The binder covers a mostly helical patch on its target, a GNAT-family acetyltransferase from Eubacteriales. Charged, polar and hydrophobic side chains lie side by side along the helix, with loops bordering one end. The binder, a 63-residue minibinder, meets this surface with its β-strands and their connecting loops.

Target sequence: MQVTIRPIQESDYAAVSAIWRDVLDIYNATEQSVAEIYAQMAQDNHYHTFIAETDGKVVGLVTVVKVLAIGHPGGYIKMNGLGVLPEYRRLGIGKMLMDRVEQLALQEGAPYIGLASGIRRTEAHAFYERLGFQKTSFWFRKNLE

Starting binder: VNVLTPDPWVKYDGDWLIVAFFNKRKKKYQVYVRTLEGRKTIPVKSMEEAERVAKEIVRRLSQ

Folding the sequences together gives this model.
């Protein structure tokens, strides 16, 4: 089985929407609302999405943004989502996607990649720690609804 | 200012990642080496040198 990592294309948006809904648990997202957000990201050179594809099928994604930061002229890379279809897990696809993000960070001169992961997502935490991520900060959220 | 940057040269295995690239922030060509033992970055003078160095490192890791 050969897996290809490539930039997202418009033809991927339906499959990407399914991953956000079914793997990343964004239950209220519609295909149209997710596609509209990805269309906006496509017009902004700080956002990058990479697709994992095998046999013409989209099986995973990672979306990141280069965040401007005082003291870091290269910014840093923030990961907004990483998802792999359940039937394609344990094949190293998540690591392949993260390695591609690492390549982007190197090219941009960003000193680190950061993410926030839900406190109960213990399997995801283990995955990130195996890739060298460390827990360094709390993510605080204030709901306005 | 947009400056055309060369495409990186990349090779990886489950255990290592080697990237020959231009660092846009530092304005330097570099080879990034990540293995199970750690990571380092090697400065080089050109993309041609970056690829040559990266290919040699891959050759050694593949033995």
């Amino acid at each position: 089985m050969q897996v290809t990592i490539r930039p997202i294309q418009e033809s991927d948006y339906a499959a990407v929407s399914a991953i956000w809904r079914d793997v990343l648990d964004i239950y209220n997202a519609t295909e149209q609302s997710v596609a509209e957000i990805y269309a906006q990201m496509a017009q902004d050179n700080h956002y990058h999405t990479f697709i994992a594809e095998t046999d013409g099928k989209v099986v995973g994604l990672v979306t990141v943004v280069k965040v401007l930061a005082i003291g870091h002229p290269g910014g840093y890379i923030k990961m907004n989502g990483l998802g792999v279809l359940p039937e394609y897990r344990r094949l190293g696809i998540g690591k392949m996607l993260m390695d591609r993000v690492e390549q982007l960070a190197l090219q941009e001169g960003a000193p680190y990649i950061g993410l926030a992961s839900g406190i109960r997502r213990t399997e995801a935490h283990a995955f990130y720690e195996r890739l060298g991520f460390q827990k360094t900060s709390f993510w605080f959220r204030k709901n306005l609804e | 200012v947009n400056v055309l940057t060369p495409d990186p040269w990349v090779k990886y295995d489950g255990d290592w990642l080697i990237v020959a690239f231009f660092n846009k922030r530092k304005k330097k060509y570099q080879v990034y080496v990540r293995t199970l033992e750690g990571r380092k970055t090697i400065p080089v003078k050109s993309m041609e040198e970056a690829e040559r160095v990266a290919k040699e490192i891959v050759r050694r890791l593949s033995q």

All structures here are computer models, and every effect on binding is predicted from them rather than measured. Each mutant changes the binder and is compared with the running best, which is initially the starting design.

## Y32→F

The predicted effect of Y32→F is a decrease in binding. Y32, on the binder's fourth strand, lies against target E102 and L106 and hydrogen-bonds to E102. Phenylalanine keeps the ring but lacks the hydroxyl, and the mutant cannot be placed reliably on the target, suggesting that this hydrogen bond matters.

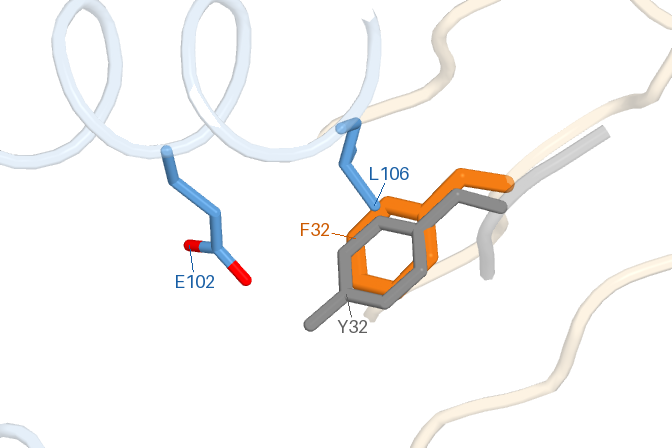
Y32→F beside target E102 and L106, with the old side chain gray, the new one orange and target residues blue. These views use one predicted model apiece and draw its polar contacts as dashes; some don't hold up in repeat predictions, and the text doesn't count them.

## N2→L

N2→L behaves in the model as a binder equivalent to the running best. Neither asparagine nor leucine makes a consistent target contact from this first-strand position, so the added hydrophobic surface has no evident partner. N2 stays.

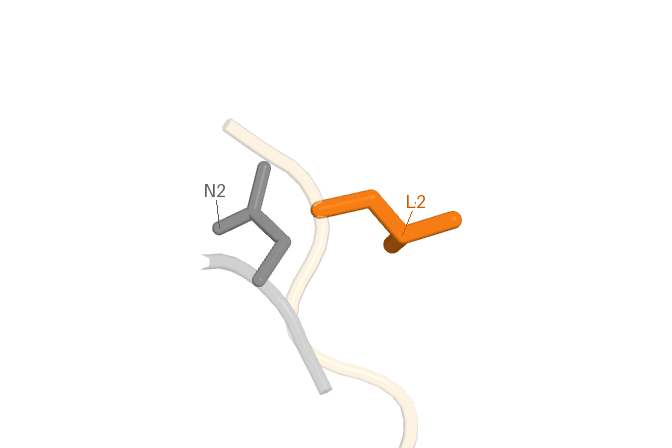
N2→L, with no target residue near enough to draw.

## F21→M

Against the target, F21→M is predicted to perform worse than the running best. F21, on the third strand, rests against target L106 and Q107. Methionine is also hydrophobic, yet yields no dependable bound arrangement. A flexible chain may be a poor substitute for a broad, rigid ring.

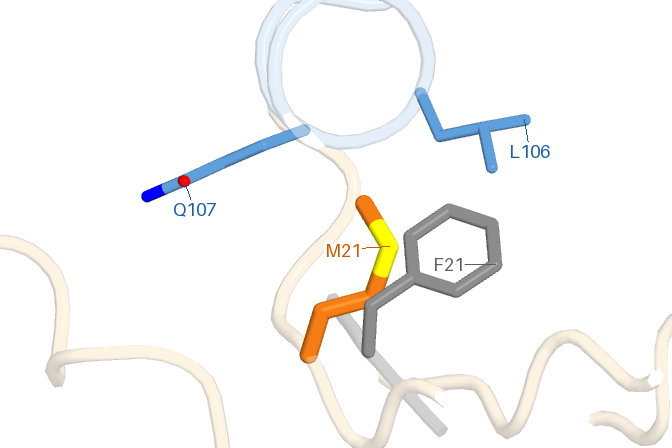
F21→M beside target L106 and Q107.

## Y32→A + R34→Y

By the model's reckoning, Y32→A + R34→Y is a weaker binder than the running best. R34, also on the fourth strand, forms salt bridges with target D99 and E102. Tyrosine cannot supply that charge, while alanine removes the ring and hydroxyl at 32. The mutant's placement is uncertain, and either change could be responsible.

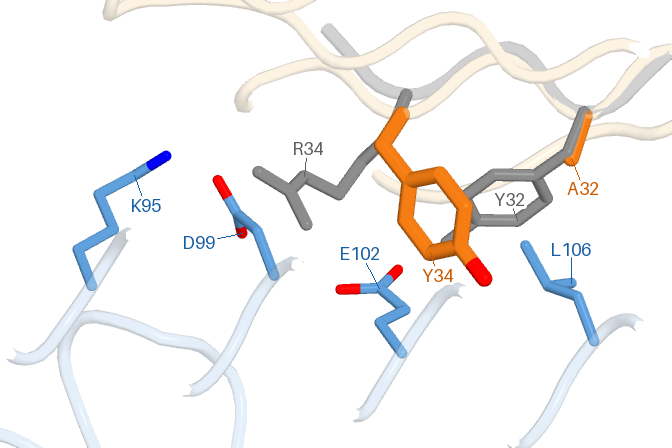
Y32→A + R34→Y laid onto the earlier design's pose, with target K95, D99, E102 and L106.

## Y32→W

Predicted binding falls with Y32→W, and the model settles on no clear pose. Tryptophan is aromatic and can donate a hydrogen bond, but it is bulkier and its donor sits elsewhere. Together with the phenylalanine result, this suggests that target E102 and L106 suit tyrosine's particular geometry.

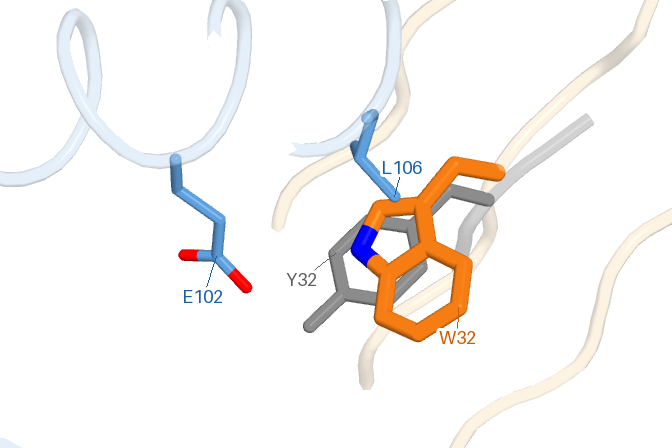
Y32→W beside target E102 and L106.

## R34→Q

R34→Q behaves as a compromised binder in the prediction. Neutral glutamine would relieve the charge repulsion between arginine and nearby target K95, but it gives up the salt bridges to target D99 and E102. No trustworthy pose emerges, so the attraction probably outweighs the repulsion.

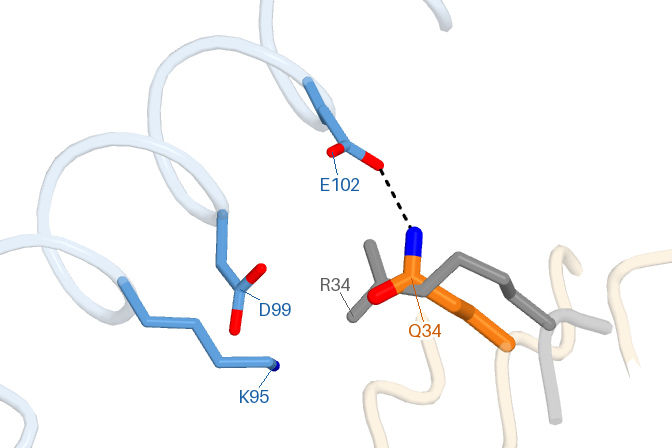
R34→Q with target K95, D99 and E102.

## K11→G

K11→G is expected to perform better against the target than the running best. This loop position makes no lasting target contact with either residue, so contacts do not explain the gain. Glycine may let the loop turn more comfortably. The change is carried forward.

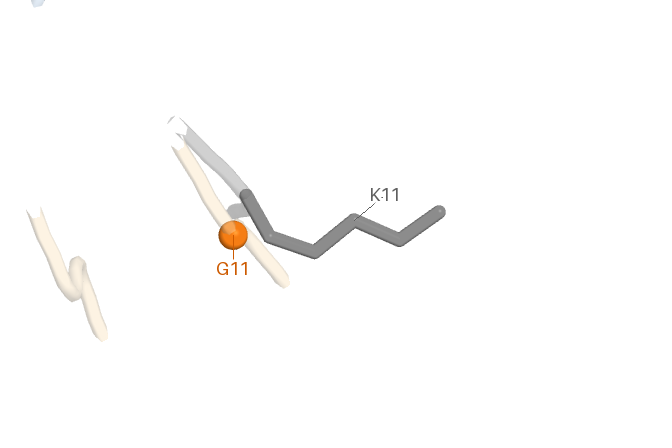
K11→G, with no target residue within drawing range.

## Y12→E

The model rates Y12→E a weaker binder than the running best. In that design, loop residue Y12 only grazes target K95 and D99. Glutamate might have paired with the lysine, but it also brings negative charge toward the aspartate and removes a ring. Either could account for the mutant's poorly defined placement.

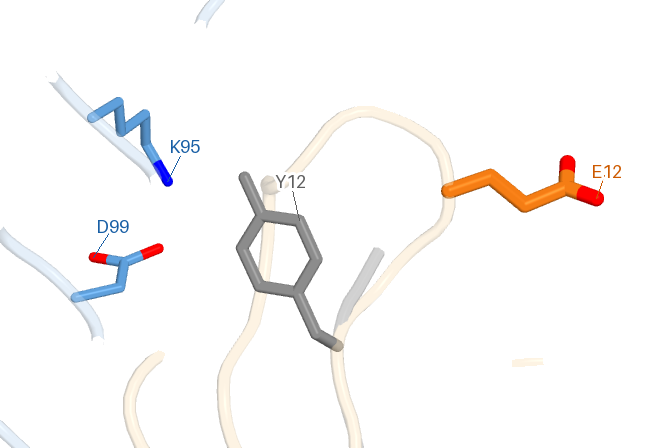
Y12→E laid onto the earlier design's pose, beside target K95 and D99.

## V10→S + R25→Q

For V10→S + R25→Q, predicted binding increases. On the second strand, valine's contact with target Q103 becomes a hydrogen bond from serine, a natural partner for an amide. Loop residue Q25 keeps arginine's contacts with target P73 and G74 but not with G109. Elsewhere, binder L4 and L17 gain contact with target D99, and binder Y12 with target M96. Neither change can be credited alone, and both are kept.

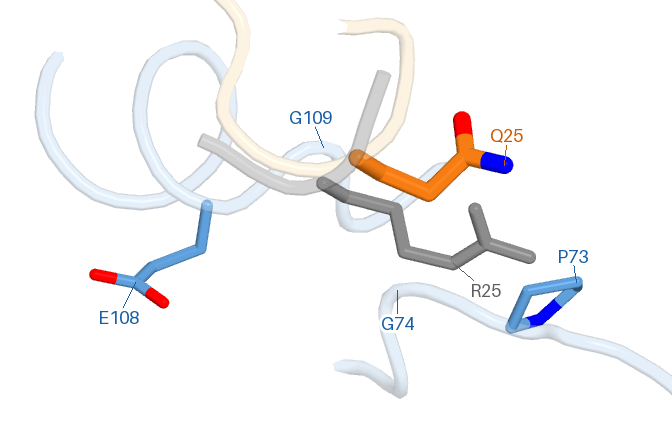
R25→Q, one of the two changes, with target P73, G74, E108 and G109.

## L17→N

L17→N behaves as a severely compromised binder in the model. L17, on the third strand, lies against target D99 and E102. A polar residue might seem a good match for two acids, but asparagine leaves the pose unresolved. Leucine probably serves by covering their carbon portions, and it may also support the binder's sheet.

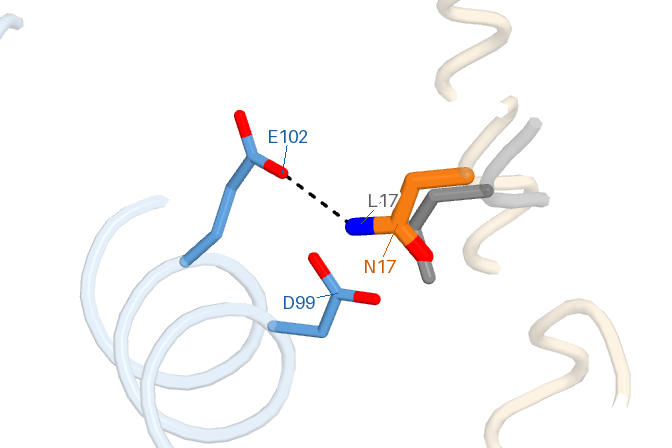
L17→N beside target D99 and E102.

## P8→A

Against the target, P8→A is predicted to perform far better than the running best. Proline on the second strand only brushes target Q103 and Q107, whereas alanine sits against Q103. Binder N2 and L4 now reach target M96, while binder Y12 loses it. Alanine frees the backbone from proline's ring, which may let the first two strands settle along the helix. This mutant becomes the running best.

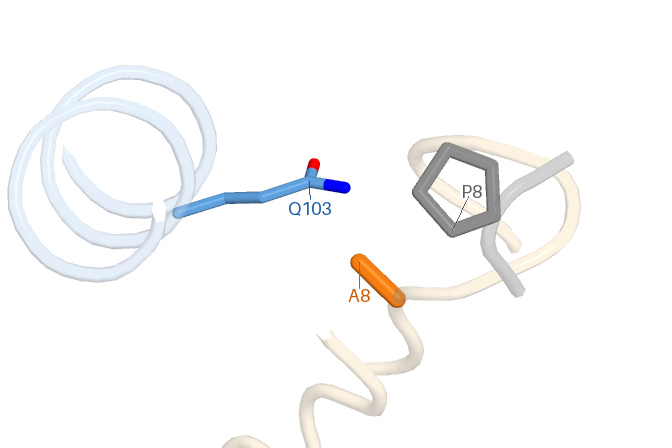
P8→A beside target Q103, with the old binder laid onto the new pose.

## N23→Y

By the model's reckoning, N23→Y binds far more weakly than the running best. N23, on the third strand, makes only glancing contact with target L106, Q107 and G109. With tyrosine there is no convincing bound arrangement, perhaps because the ring is too large for this spot. Light contact need not mean spare room.

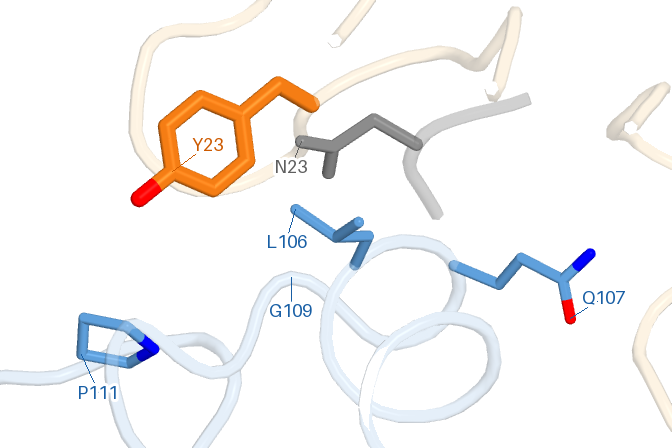
N23→Y with target L106, Q107, G109 and P111.

## F21→H + Q25→L

Predicted binding drops sharply with F21→H + Q25→L. The smaller, more polar histidine ring keeps target L106 but loses Q107. Q25, which in the running best touches target P73, G74 and G109, gives way to a leucine that reaches only P73. Both sites lose coverage, and their shares of the decline cannot be separated.

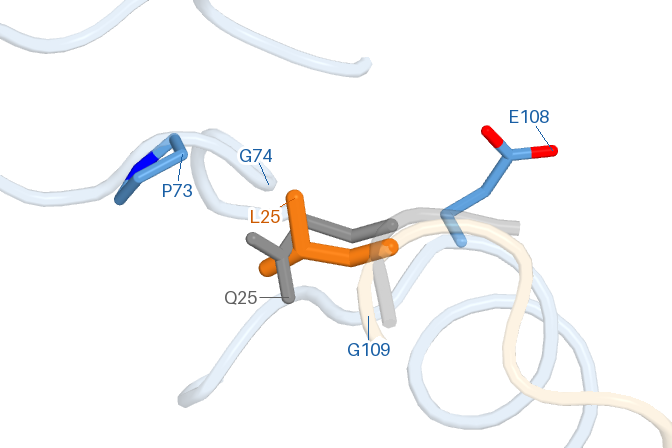
Q25→L, one of the two changes, with target P73, G74, E108 and G109.

## N2→K

N2→K is modelled as a badly compromised binder. N2 now rests against target M96, whereas lysine only skims target I5, and the binder shifts. Binder L4 trades target M96 and D99 for R100, which binder T5 loses. New contacts from binder S10 to target Q103 and binder R34 to target E102 evidently do not compensate. Position 2 tolerated leucine when it lay clear of the target, but both the substitution and its surroundings differ here.

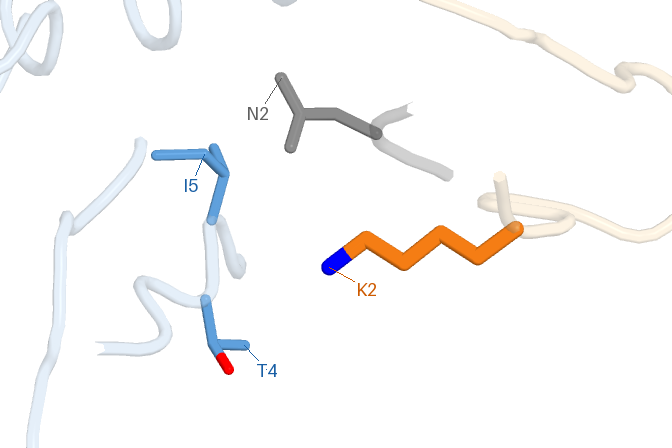
N2→K with target T4 and I5, the old binder laid onto the new pose.

## F21→M in a new background

Tried on the current design, F21→M is predicted to perform far worse than the running best. This time methionine does reach target L106 and Q107, but neighbouring binder V19 loses L106. Touching the same residues is apparently not enough, and the phenylalanine ring may help seat the whole strand.

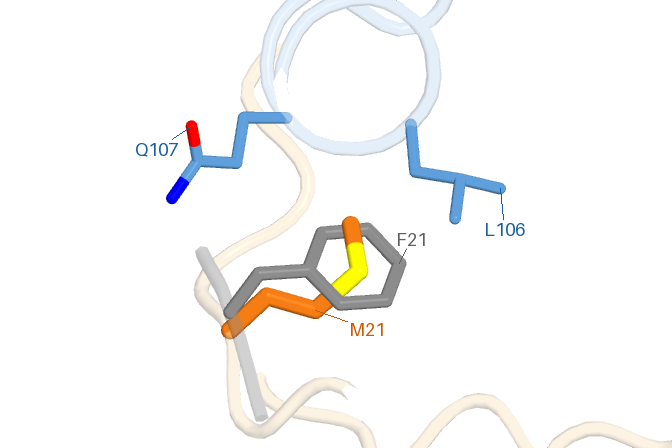
F21→M with target L106 and Q107.

## F21→T + K24→R

The model judges F21→T + K24→R a far weaker binder than the running best. Short threonine hardly reaches target L106 and Q107. In the loop, arginine preserves lysine's backbone hydrogen bond to target Q107 and salt bridge to target E108, though it no longer nestles against E108. The earlier methionine results make the lost ring the likelier cause, but K24→R is not tested alone.

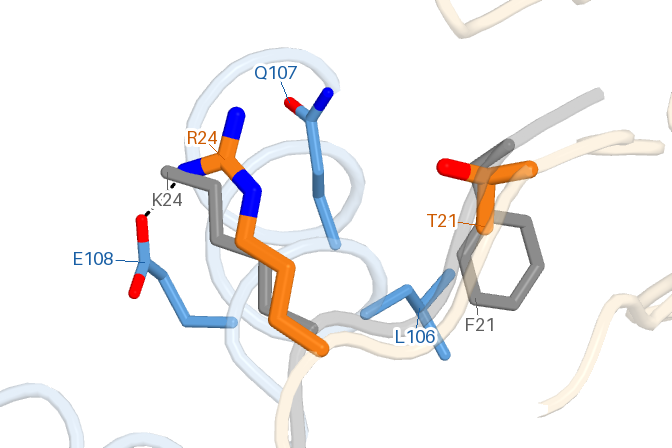
F21→T + K24→R with target L106, Q107 and E108.

## S10→P + Q25→Y

The computed effect of S10→P + Q25→Y is a large decrease in binding, with no reliable placement. S10 by now only grazes target D99, but proline there could distort the second strand. Tyrosine could also fit poorly where glutamine meets target P73, G74 and G109. The pair does not distinguish these possibilities.

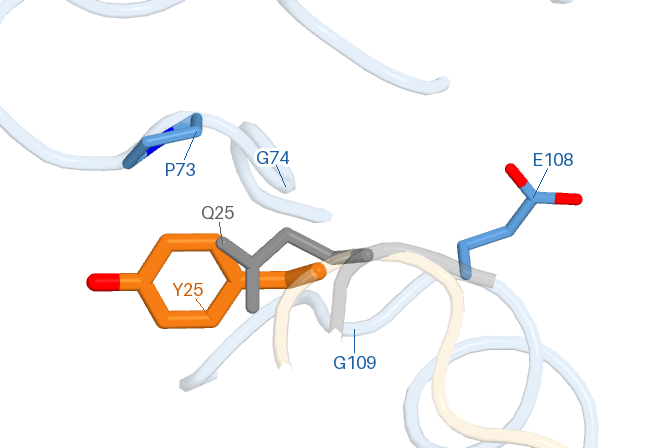
Q25→Y, one of the two changes, with target P73, G74, E108 and G109.

## D7→P + Q25→F

D7→P + Q25→F behaves as a much poorer binder in the prediction. Loop residue D7 lightly touches target Q103, while proline makes no regular contact. Phenylalanine at 25 keeps only target P73, as leucine did. Binder L4 also loses target M96, and binder T5 loses its hydrogen bond and contact with target Q103. Proline may displace the first strand, though either change could contribute.

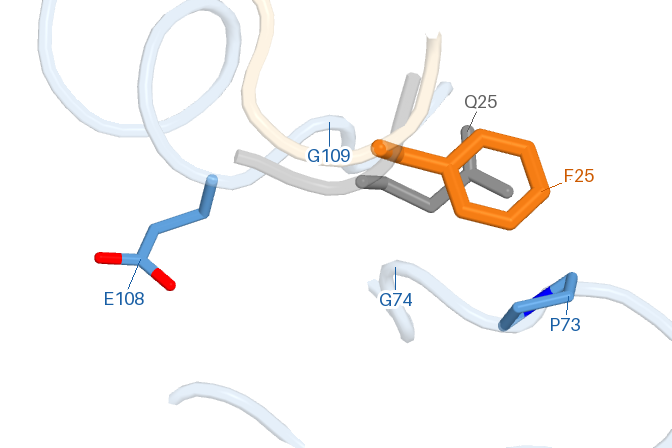
Q25→F, one of the two changes, with target P73, G74, E108 and G109.

## What this target wants

The best design overall carries P8→A + V10→S + K11→G + R25→Q. It is predicted to bind far better than the start, with a confidently modelled interface.

Final binder: VNVLTPDAWSGYDGDWLIVAFFNKQKKKYQVYVRTLEGRKTIPVKSMEEAERVAKEIVRRLSQ

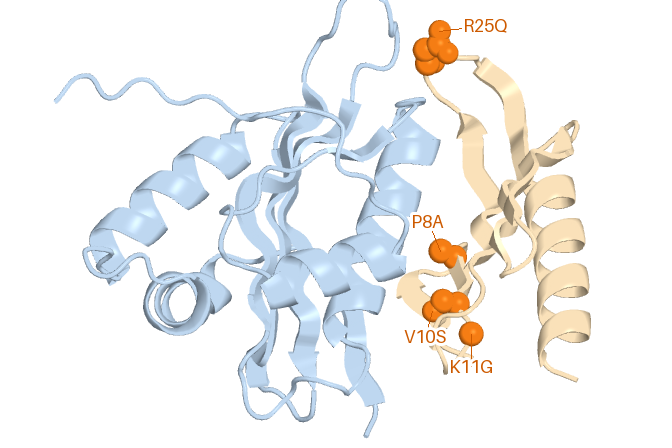
The final complex, with the target pale blue, the binder pale orange and side chains that differ from the start as orange spheres.

The predictions favor a binder that meets the target's acidic pair, D99 and E102, in complementary ways: arginine at 34 for salt bridges, tyrosine at 32 for a hydrogen bond to E102, and leucine at 17 for nonpolar contact. Target L106 is best covered by a hydrophobic cluster of binder V19, Y32 and especially F21, whose ring also spans target Q107.

At one end of the site, binder K24 pairs with target E108 and hydrogen-bonds to the backbone of target Q107, while Q25 meets the target's loops. Toward the other, the predictions favor alanine at 8 beside target Q103, in an arrangement where binder T5 hydrogen-bonds to Q103 and binder N2 and L4 cover target M96. Glycine at 11 is favored despite making no steady contact.

They argue against replacing binder F21 or Y32 even with similar residues, neutralizing R34, or placing asparagine at 17, glutamate at 12, lysine at 2 or a bulky ring at 23. Prolines at 7 or 10 and large hydrophobic residues at 25 also look unpromising, although they appear only in double mutants.